# Editing a minibinder against a dehydratase medium subunit

The target is the medium subunit of a dehydratase from Desulfofundulus, or possibly one domain of it.

Target sequence: MSPVYARWTGERPAVVLMCPGRNVSEVLRREILLGLEEEGVPVVVQEGNGDAEELGHQAARLSPLEVGIGLDGQGKAVIHHRKLRRHQPVFTAHLNLRPEAARIVGTNAARLVKVLPFKSV

The site is largely hydrophobic. One part comprises H81, K83, L84 and the stretch from P89 to T92. The other runs from a helix carrying L112 into a loop, V115 to S120, that offers both nonpolar side chains and backbone hydrogen-bond partners.

Starting binder: MRRRRSRREVFEELLKRLRRLRKKSKNPQKRRQLEFLRVILEYKSPDDEEMVRRVRRFIESFEQ

Co-folded model of the target and the binder:
Amino acid sequence: MSPVYARWTGERPAVVLMCPGRNVSEVLRREILLGLEEEGVPVVVQEGNGDAEELGHQAARLSPLEVGIGLDGQGKAVIHHRKLRRHQPVFTAHLNLRPEAARIVGTNAARLVKVLPFKSV
Amino acid sequence: MRRRRSRREVFEELLKRLRRLRKKSKNPQKRRQLEFLRVILEYKSPDDEEMVRRVRRFIESFEQ
Repeated sequence: MSPVYARWTGERPAVVLMCPGRNVSEVLRREILLGLEEEGVPVVVQEGNGDAEELGHQAARLSPLEVGIGLDGQGKAVIHHRKLRRHQPVFTAHLNLRPEAARIVGTNAARLVKVLPFKSV
Repeated sequence: MRRRRSRREVFEELLKRLRRLRKKSKNPQKRRQLEFLRVILEYKSPDDEEMVRRVRRFIESFEQ
């Protein structure tokens, strides 16, 4: 369902972070959220299905800011945009290999909204 | 004598600068972001002044 876009009247626009309902790292999710918070960009967490790219693309389509983040159960995170093809996310990070980059995923999603250069991982 | 550039001229200049920056960048993640901005800008009208302004600021912060 996509009423979120139609219902953003009077509500603060937000990036959407989409994760599976289970088997997702709470630590990685929290770090991503902190990255967005530090940049001052609102975020809403939603449950979804699929790998990180599918999650991120679905999230971007729900987001009034057209930016979504997918974090899957294998620790892969992507930043996606509504206008991109599903398999072509803007940013990809393998947080199972580099968990310290989780904060940067959130930061870079915010920077995508602000049209600022990404921070390096 | 100063001539005010049209919105279309500014728009095309920004697209050219984005392509140039992408060619020079070696960081894959930055290259992807630059390609993304080009794609988004091409969907917009030159009259979308807010998007144009944000892209110009991005380019300026990147080029110094």

This 64-residue minibinder docks through its second and third helices. Below, residues numbered up to 64 are the binder's, and higher numbers are the target's. Each step edits the baseline, meaning the best design so far. All structures and binding effects here are computed, and none is measured.

## Step 1: R32K, F36I and L37K

Carrying R32K, F36I and L37K, the binder is predicted to attach far less firmly, so the baseline stands. All three sit on helix 2: R32 hydrogen-bonds to the target's P89 backbone, F36 nestles among H81, L84, V90 and L112, and L37 rests on V115. The variant has no reliable docked structure. A charge beside V115 could be costly, but the edits cannot be separated.

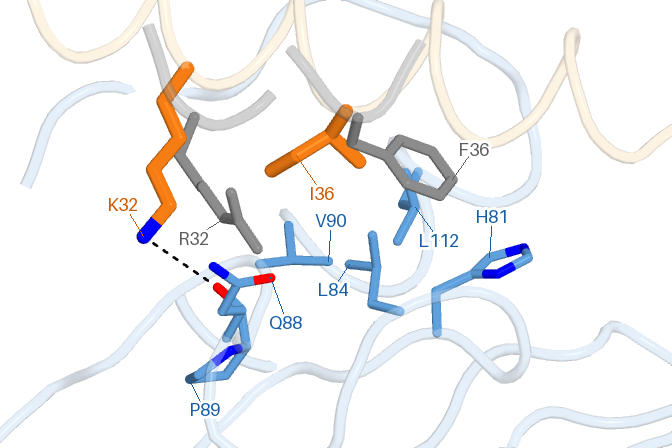
F36I and R32K near target H81, L84, V90 and L112, with old side chains gray, new ones orange and target residues blue. Each close-up shows one of several predicted models, with close polar atoms joined by dashes; the text follows the consensus of the predictions, so the two can differ.

## Step 2: Q29E, F36M and F58E

With Q29E, F36M and F58E, predicted affinity sinks far below the baseline, and the edits are dropped. Q29 originally lies against target F91, while F58 on helix 3 covers V115, L116 and P117. The variant cannot be placed with confidence, plausibly because glutamate suits that nonpolar loop poorly.

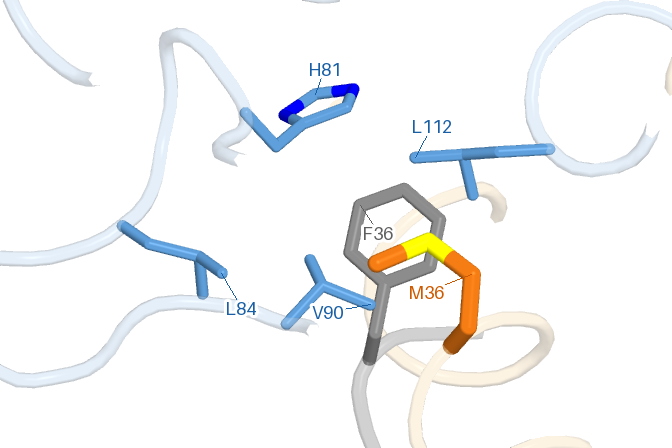
F36M among target H81, L84, V90 and L112.

## Step 3: F36H, I40G and V55L

For F36H, I40G and V55L, computed binding goes down sharply, and none is kept. In the baseline, I40 meets target H81 and K83, and V55 grazes V115. No dependable complex emerges. Histidine makes position 36 more polar, while glycine removes a side chain and can loosen a helix, so both may contribute.

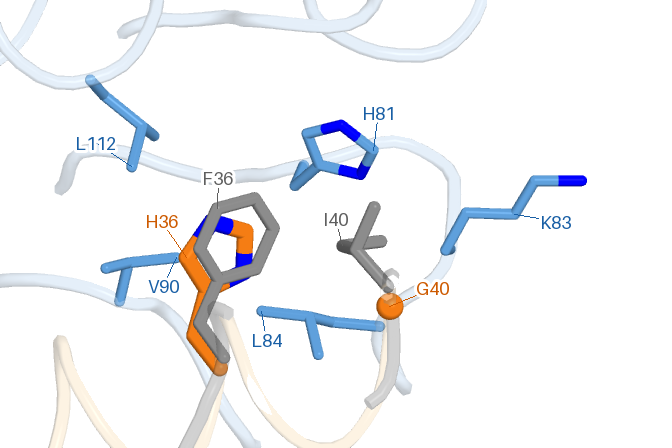
F36H and I40G, overlaid on the earlier design's pose, near target H81, K83 and L84.

## Step 4: V39E

Carrying V39E, the binder is expected to attach more firmly, and this becomes the baseline. Valine at this helix 2 position makes no lasting contact, and glutamate only brushes target L84. That hardly explains the gain, though glutamate favors helices more than valine does and may suit an exposed edge.

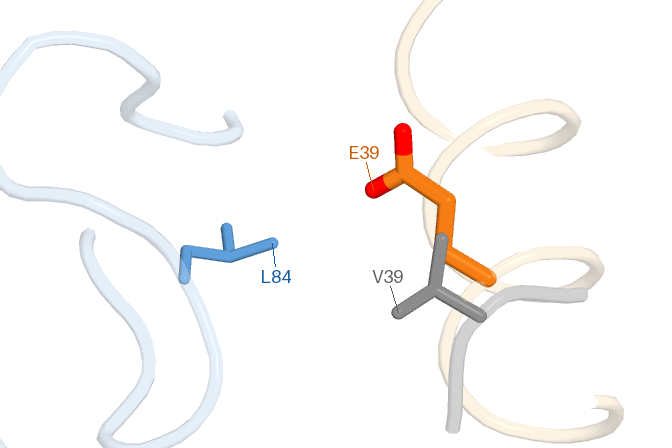
V39E beside target L84.

## Step 5: R32L and Y43W

The predicted affinity of the R32L and Y43W variant falls far below the baseline, which stays. R32 lies on target V90 and hydrogen-bonds to the Q88 and P89 backbone, while Y43 leans on and hydrogen-bonds to K83. The variant's placement is uncertain. Leucine cannot replace arginine's hydrogen bonds, and tryptophan's bulk may add to the trouble.

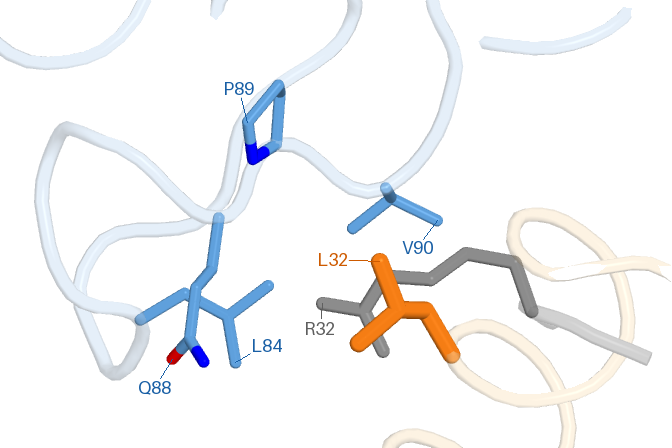
R32L near target L84, Q88, P89 and V90.

## Step 6: S61L and F62A

With S61L and F62A, modelled binding goes up, and both carry forward. These helix 3 neighbors trade roles at target P117: leucine packs where serine barely reached, while alanine gives up most of phenylalanine's contact. The proline ring may be better covered from position 61, although neither edit is tested alone.

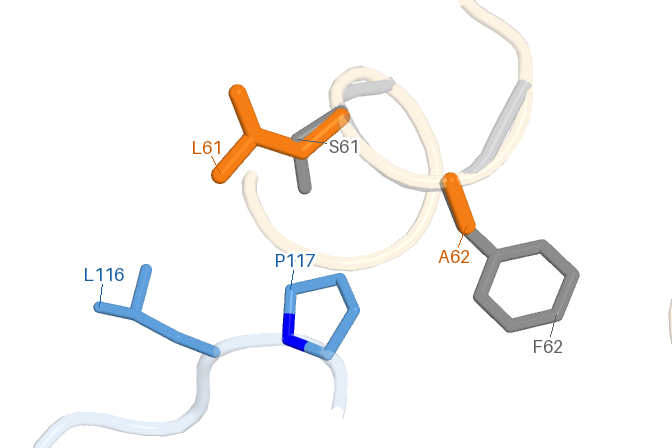
S61L and F62A beside target L116 and P117.

## Step 7: L37F and I40T

Carrying L37F and I40T, the binder is predicted to hold less firmly, so both are discarded. Phenylalanine reaches target L112 and V115, where leucine in this baseline only skims V115. Threonine, however, loses isoleucine's contact with K83. That loss may outweigh the added packing, or the ring may fit awkwardly.

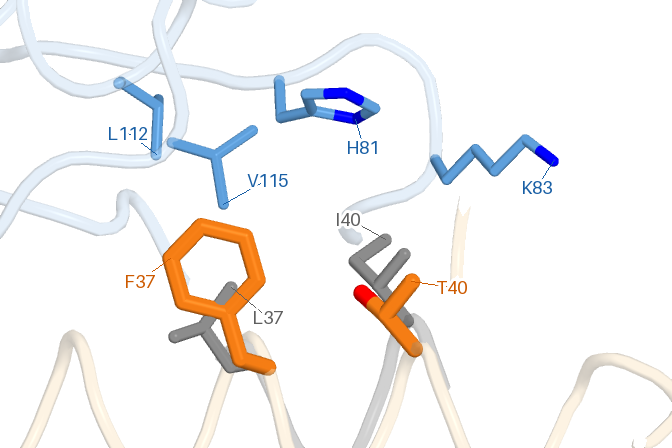
L37F and I40T near target H81, K83, L112 and V115.

## Step 8: F36Y and A62E

With F36Y and A62E, computed affinity stays about level, and the baseline is unchanged. Tyrosine keeps phenylalanine's target partners, E62 settles against P117, and binder K44 gains a salt bridge to target E66. The edits seem tolerated together, but extra contacts need not bring a net benefit.

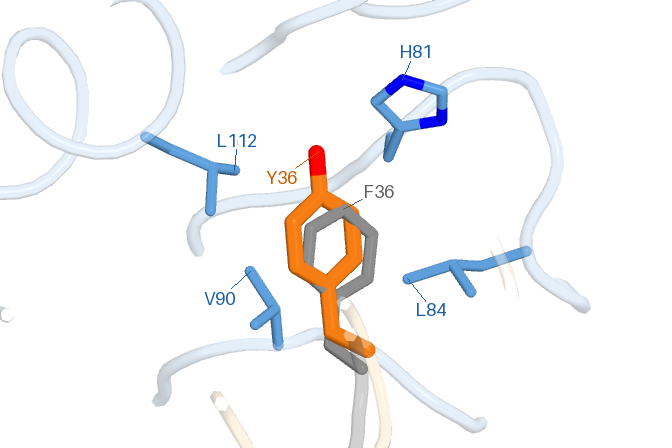
F36Y among target H81, L84, V90 and L112.

## Step 9: Q29H and F36L

For Q29H and F36L, predicted binding goes up, giving a new baseline. Histidine keeps the contact with target F91 and adds a hydrogen bond to the T92 backbone. Leucine meets H81, L84, V90 and L112 as phenylalanine did, so this pocket apparently does not require an aromatic ring. Either edit could supply the gain.

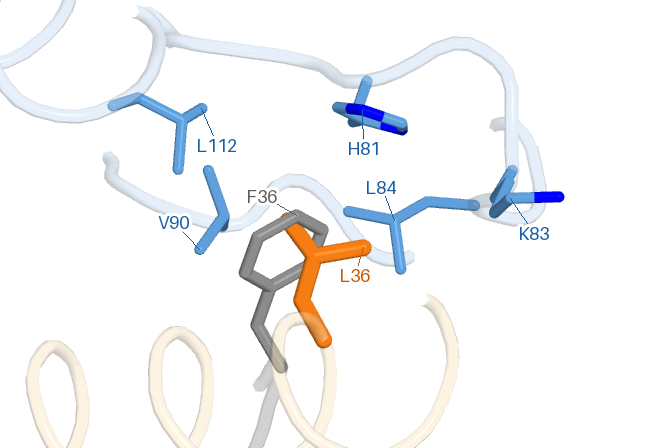
F36L among target H81, K83, L84, V90 and L112.

## Step 10: E13Q

Carrying E13Q, the binder is expected to attach about as firmly, and the edit is not adopted. Neither side chain steadily contacts the target from this helix 1 position, which probably explains why removing the charge matters little.

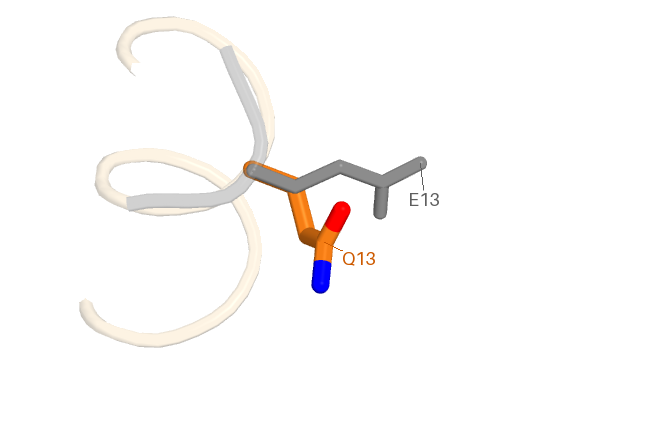
E13Q, with no target residue close enough to draw.

## Step 11: K30F and R57P

The K30F and R57P variant's modelled affinity drops far below the baseline, and it is set aside. Position 30 swaps light contact with target F118 and S120 for packing against P117, and binder Y43 gains contact with K83. Position 57 loses its faint touch on L116. Proline may distort helix 3 right beside F58, though K30F could share the blame.

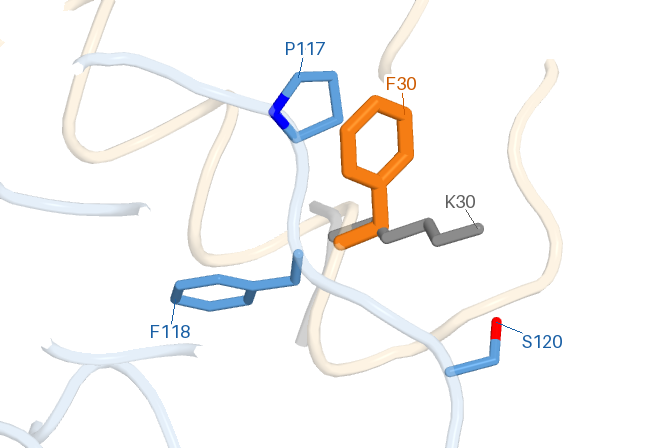
K30F near target P117, F118 and S120.

## Step 12: Q33P, L36E and L37D

With Q33P, L36E and L37D, predicted binding goes down steeply, and the baseline stands. Q33 hydrogen-bonds to the target backbone at L116 and F118, while both leucines cover largely nonpolar surface. The variant yields no trustworthy pose. Proline cannot make those bonds and may bend helix 2, and burying carboxylates is probably costly too.

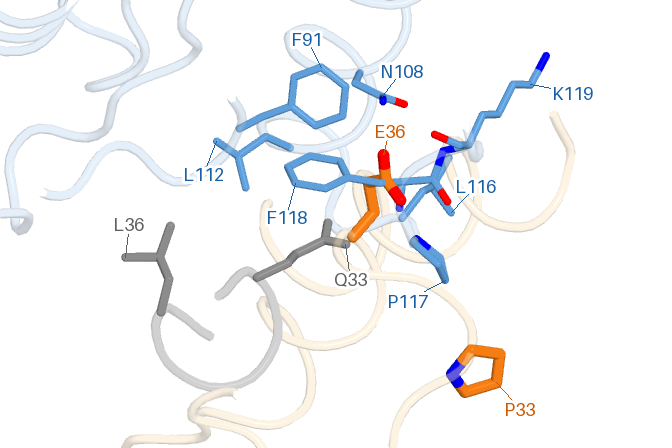
Q33P and L36E, overlaid on the earlier design's pose, near target F91, L112, L116 and F118.

## Step 13: H29N, L34A and Y43G

Carrying H29N, L34A and Y43G, the binder is predicted to attach more firmly, and all three join the baseline. Asparagine stays against target F91 but loses the T92 hydrogen bond. Position 34 has no steady contact before or after, and glycine gives up a slight touch on K83. Elsewhere, binder K30 gains a hydrogen bond to S120, and A62 closes onto P117. The edited positions do not explain the gain, so a subtle shift in seating may be responsible.

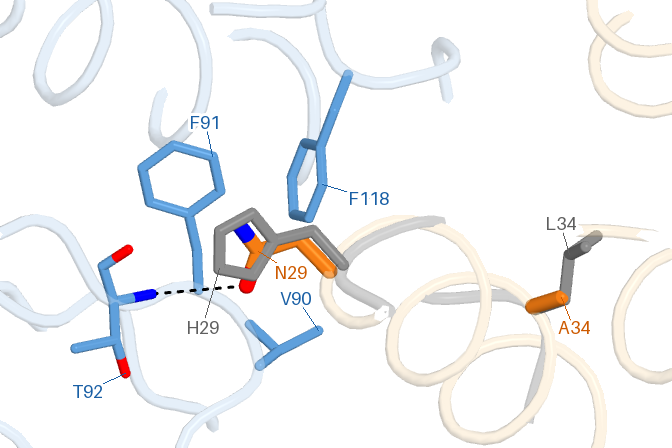
H29N and L34A with target V90, F91, T92 and F118.

## Step 14: N27D and N29H

With N27D and N29H, computed affinity stays roughly level, and neither is kept. In the binder's loop, aspartate just reaches target S120, where asparagine had no steady contact. Histidine restores the T92 backbone bond, which appears to be optional.

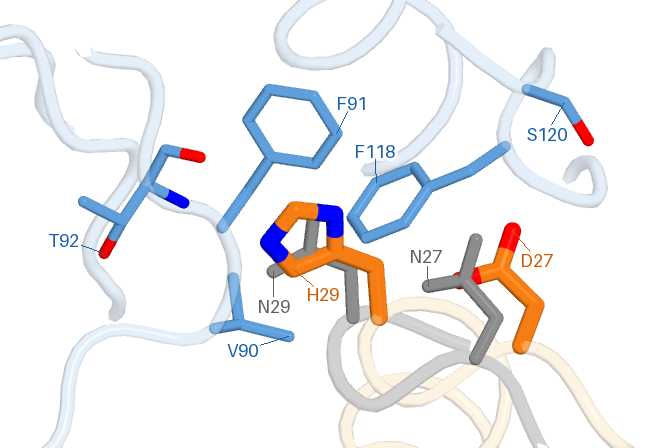
N29H and N27D near target F91, T92, F118 and S120.

## Step 15: E39L and F58M

For E39L and F58M, modelled binding goes down heavily, and the baseline remains. The edits remove the glutamate beside target L84 and the ring covering V115, L116 and P117, leaving no credible docked arrangement. Flexible methionine may replace that broad ring poorly, but losing the helpful E39 could also matter.

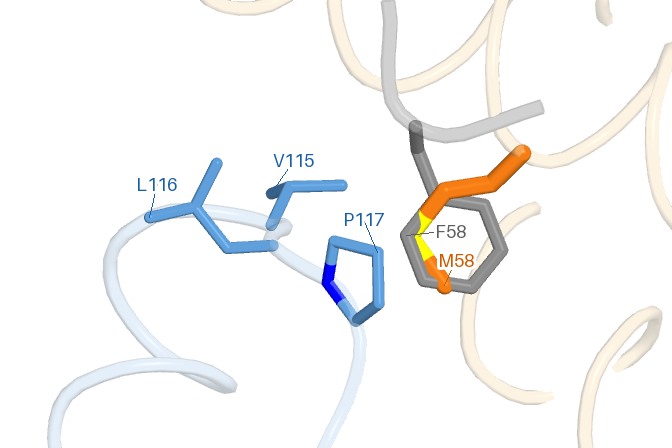
F58M against target V115, L116 and P117.

## Step 16: K30R, I40L and R54W

Carrying K30R, I40L and R54W, the binder is expected to hold less firmly, so the edits are dropped. R30 trades the target S120 bond for one to the F118 backbone and leans on P117, while binder N27 picks up S120. L40 still meets H81 and K83, and W54 still meets V115. These contacts leave the decline unexplained.

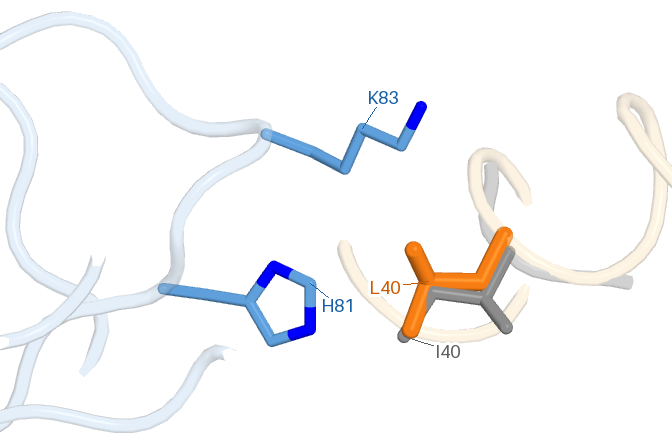
I40L beside target H81 and K83.

## The resulting design

The best design comes from step 13 and is predicted to bind far better than the start, with a confidently modelled interface. It carries Q29N, L34A, F36L, V39E, Y43G, S61L and F62A.

Final sequence: MRRRRSRREVFEELLKRLRRLRKKSKNPNKRRQAELLREILEGKSPDDEEMVRRVRRFIELAEQ

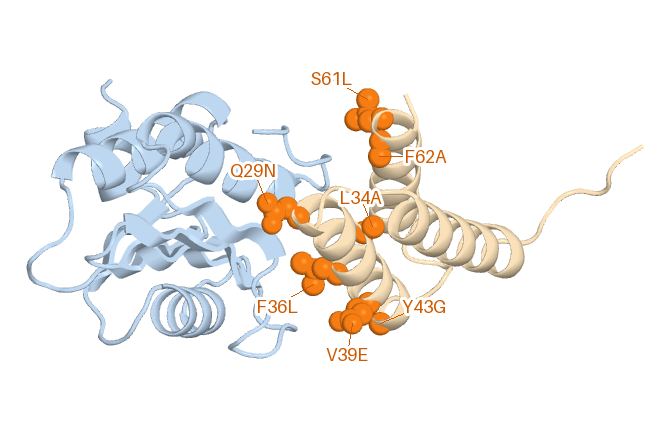
The final complex, with the target pale blue, the binder pale orange and side chains that differ from the start as orange spheres.

## What this target wants

The predictions favor a nonpolar core on the binder: leucine at 36 among target H81, L84, V90 and L112, leucine at 37 on V115, isoleucine at 40 against H81 and K83, phenylalanine at 58 across V115 to P117, and leucine at 61, with alanine beside it, on P117.

Around that core they favor polar side chains. Binder Q33 and R57 hydrogen-bond to the target backbone, K30 reaches S120, and R32 and R54 lie on V90 and V115 respectively. Position 29 accepts asparagine or histidine against F91, and position 39 prefers glutamate to valine.

They disfavor charges at 36, 37 or 58, proline within the contacting helices, and replacing R32, I40 or F58. Because these warnings come from combined edits, each remains an inference.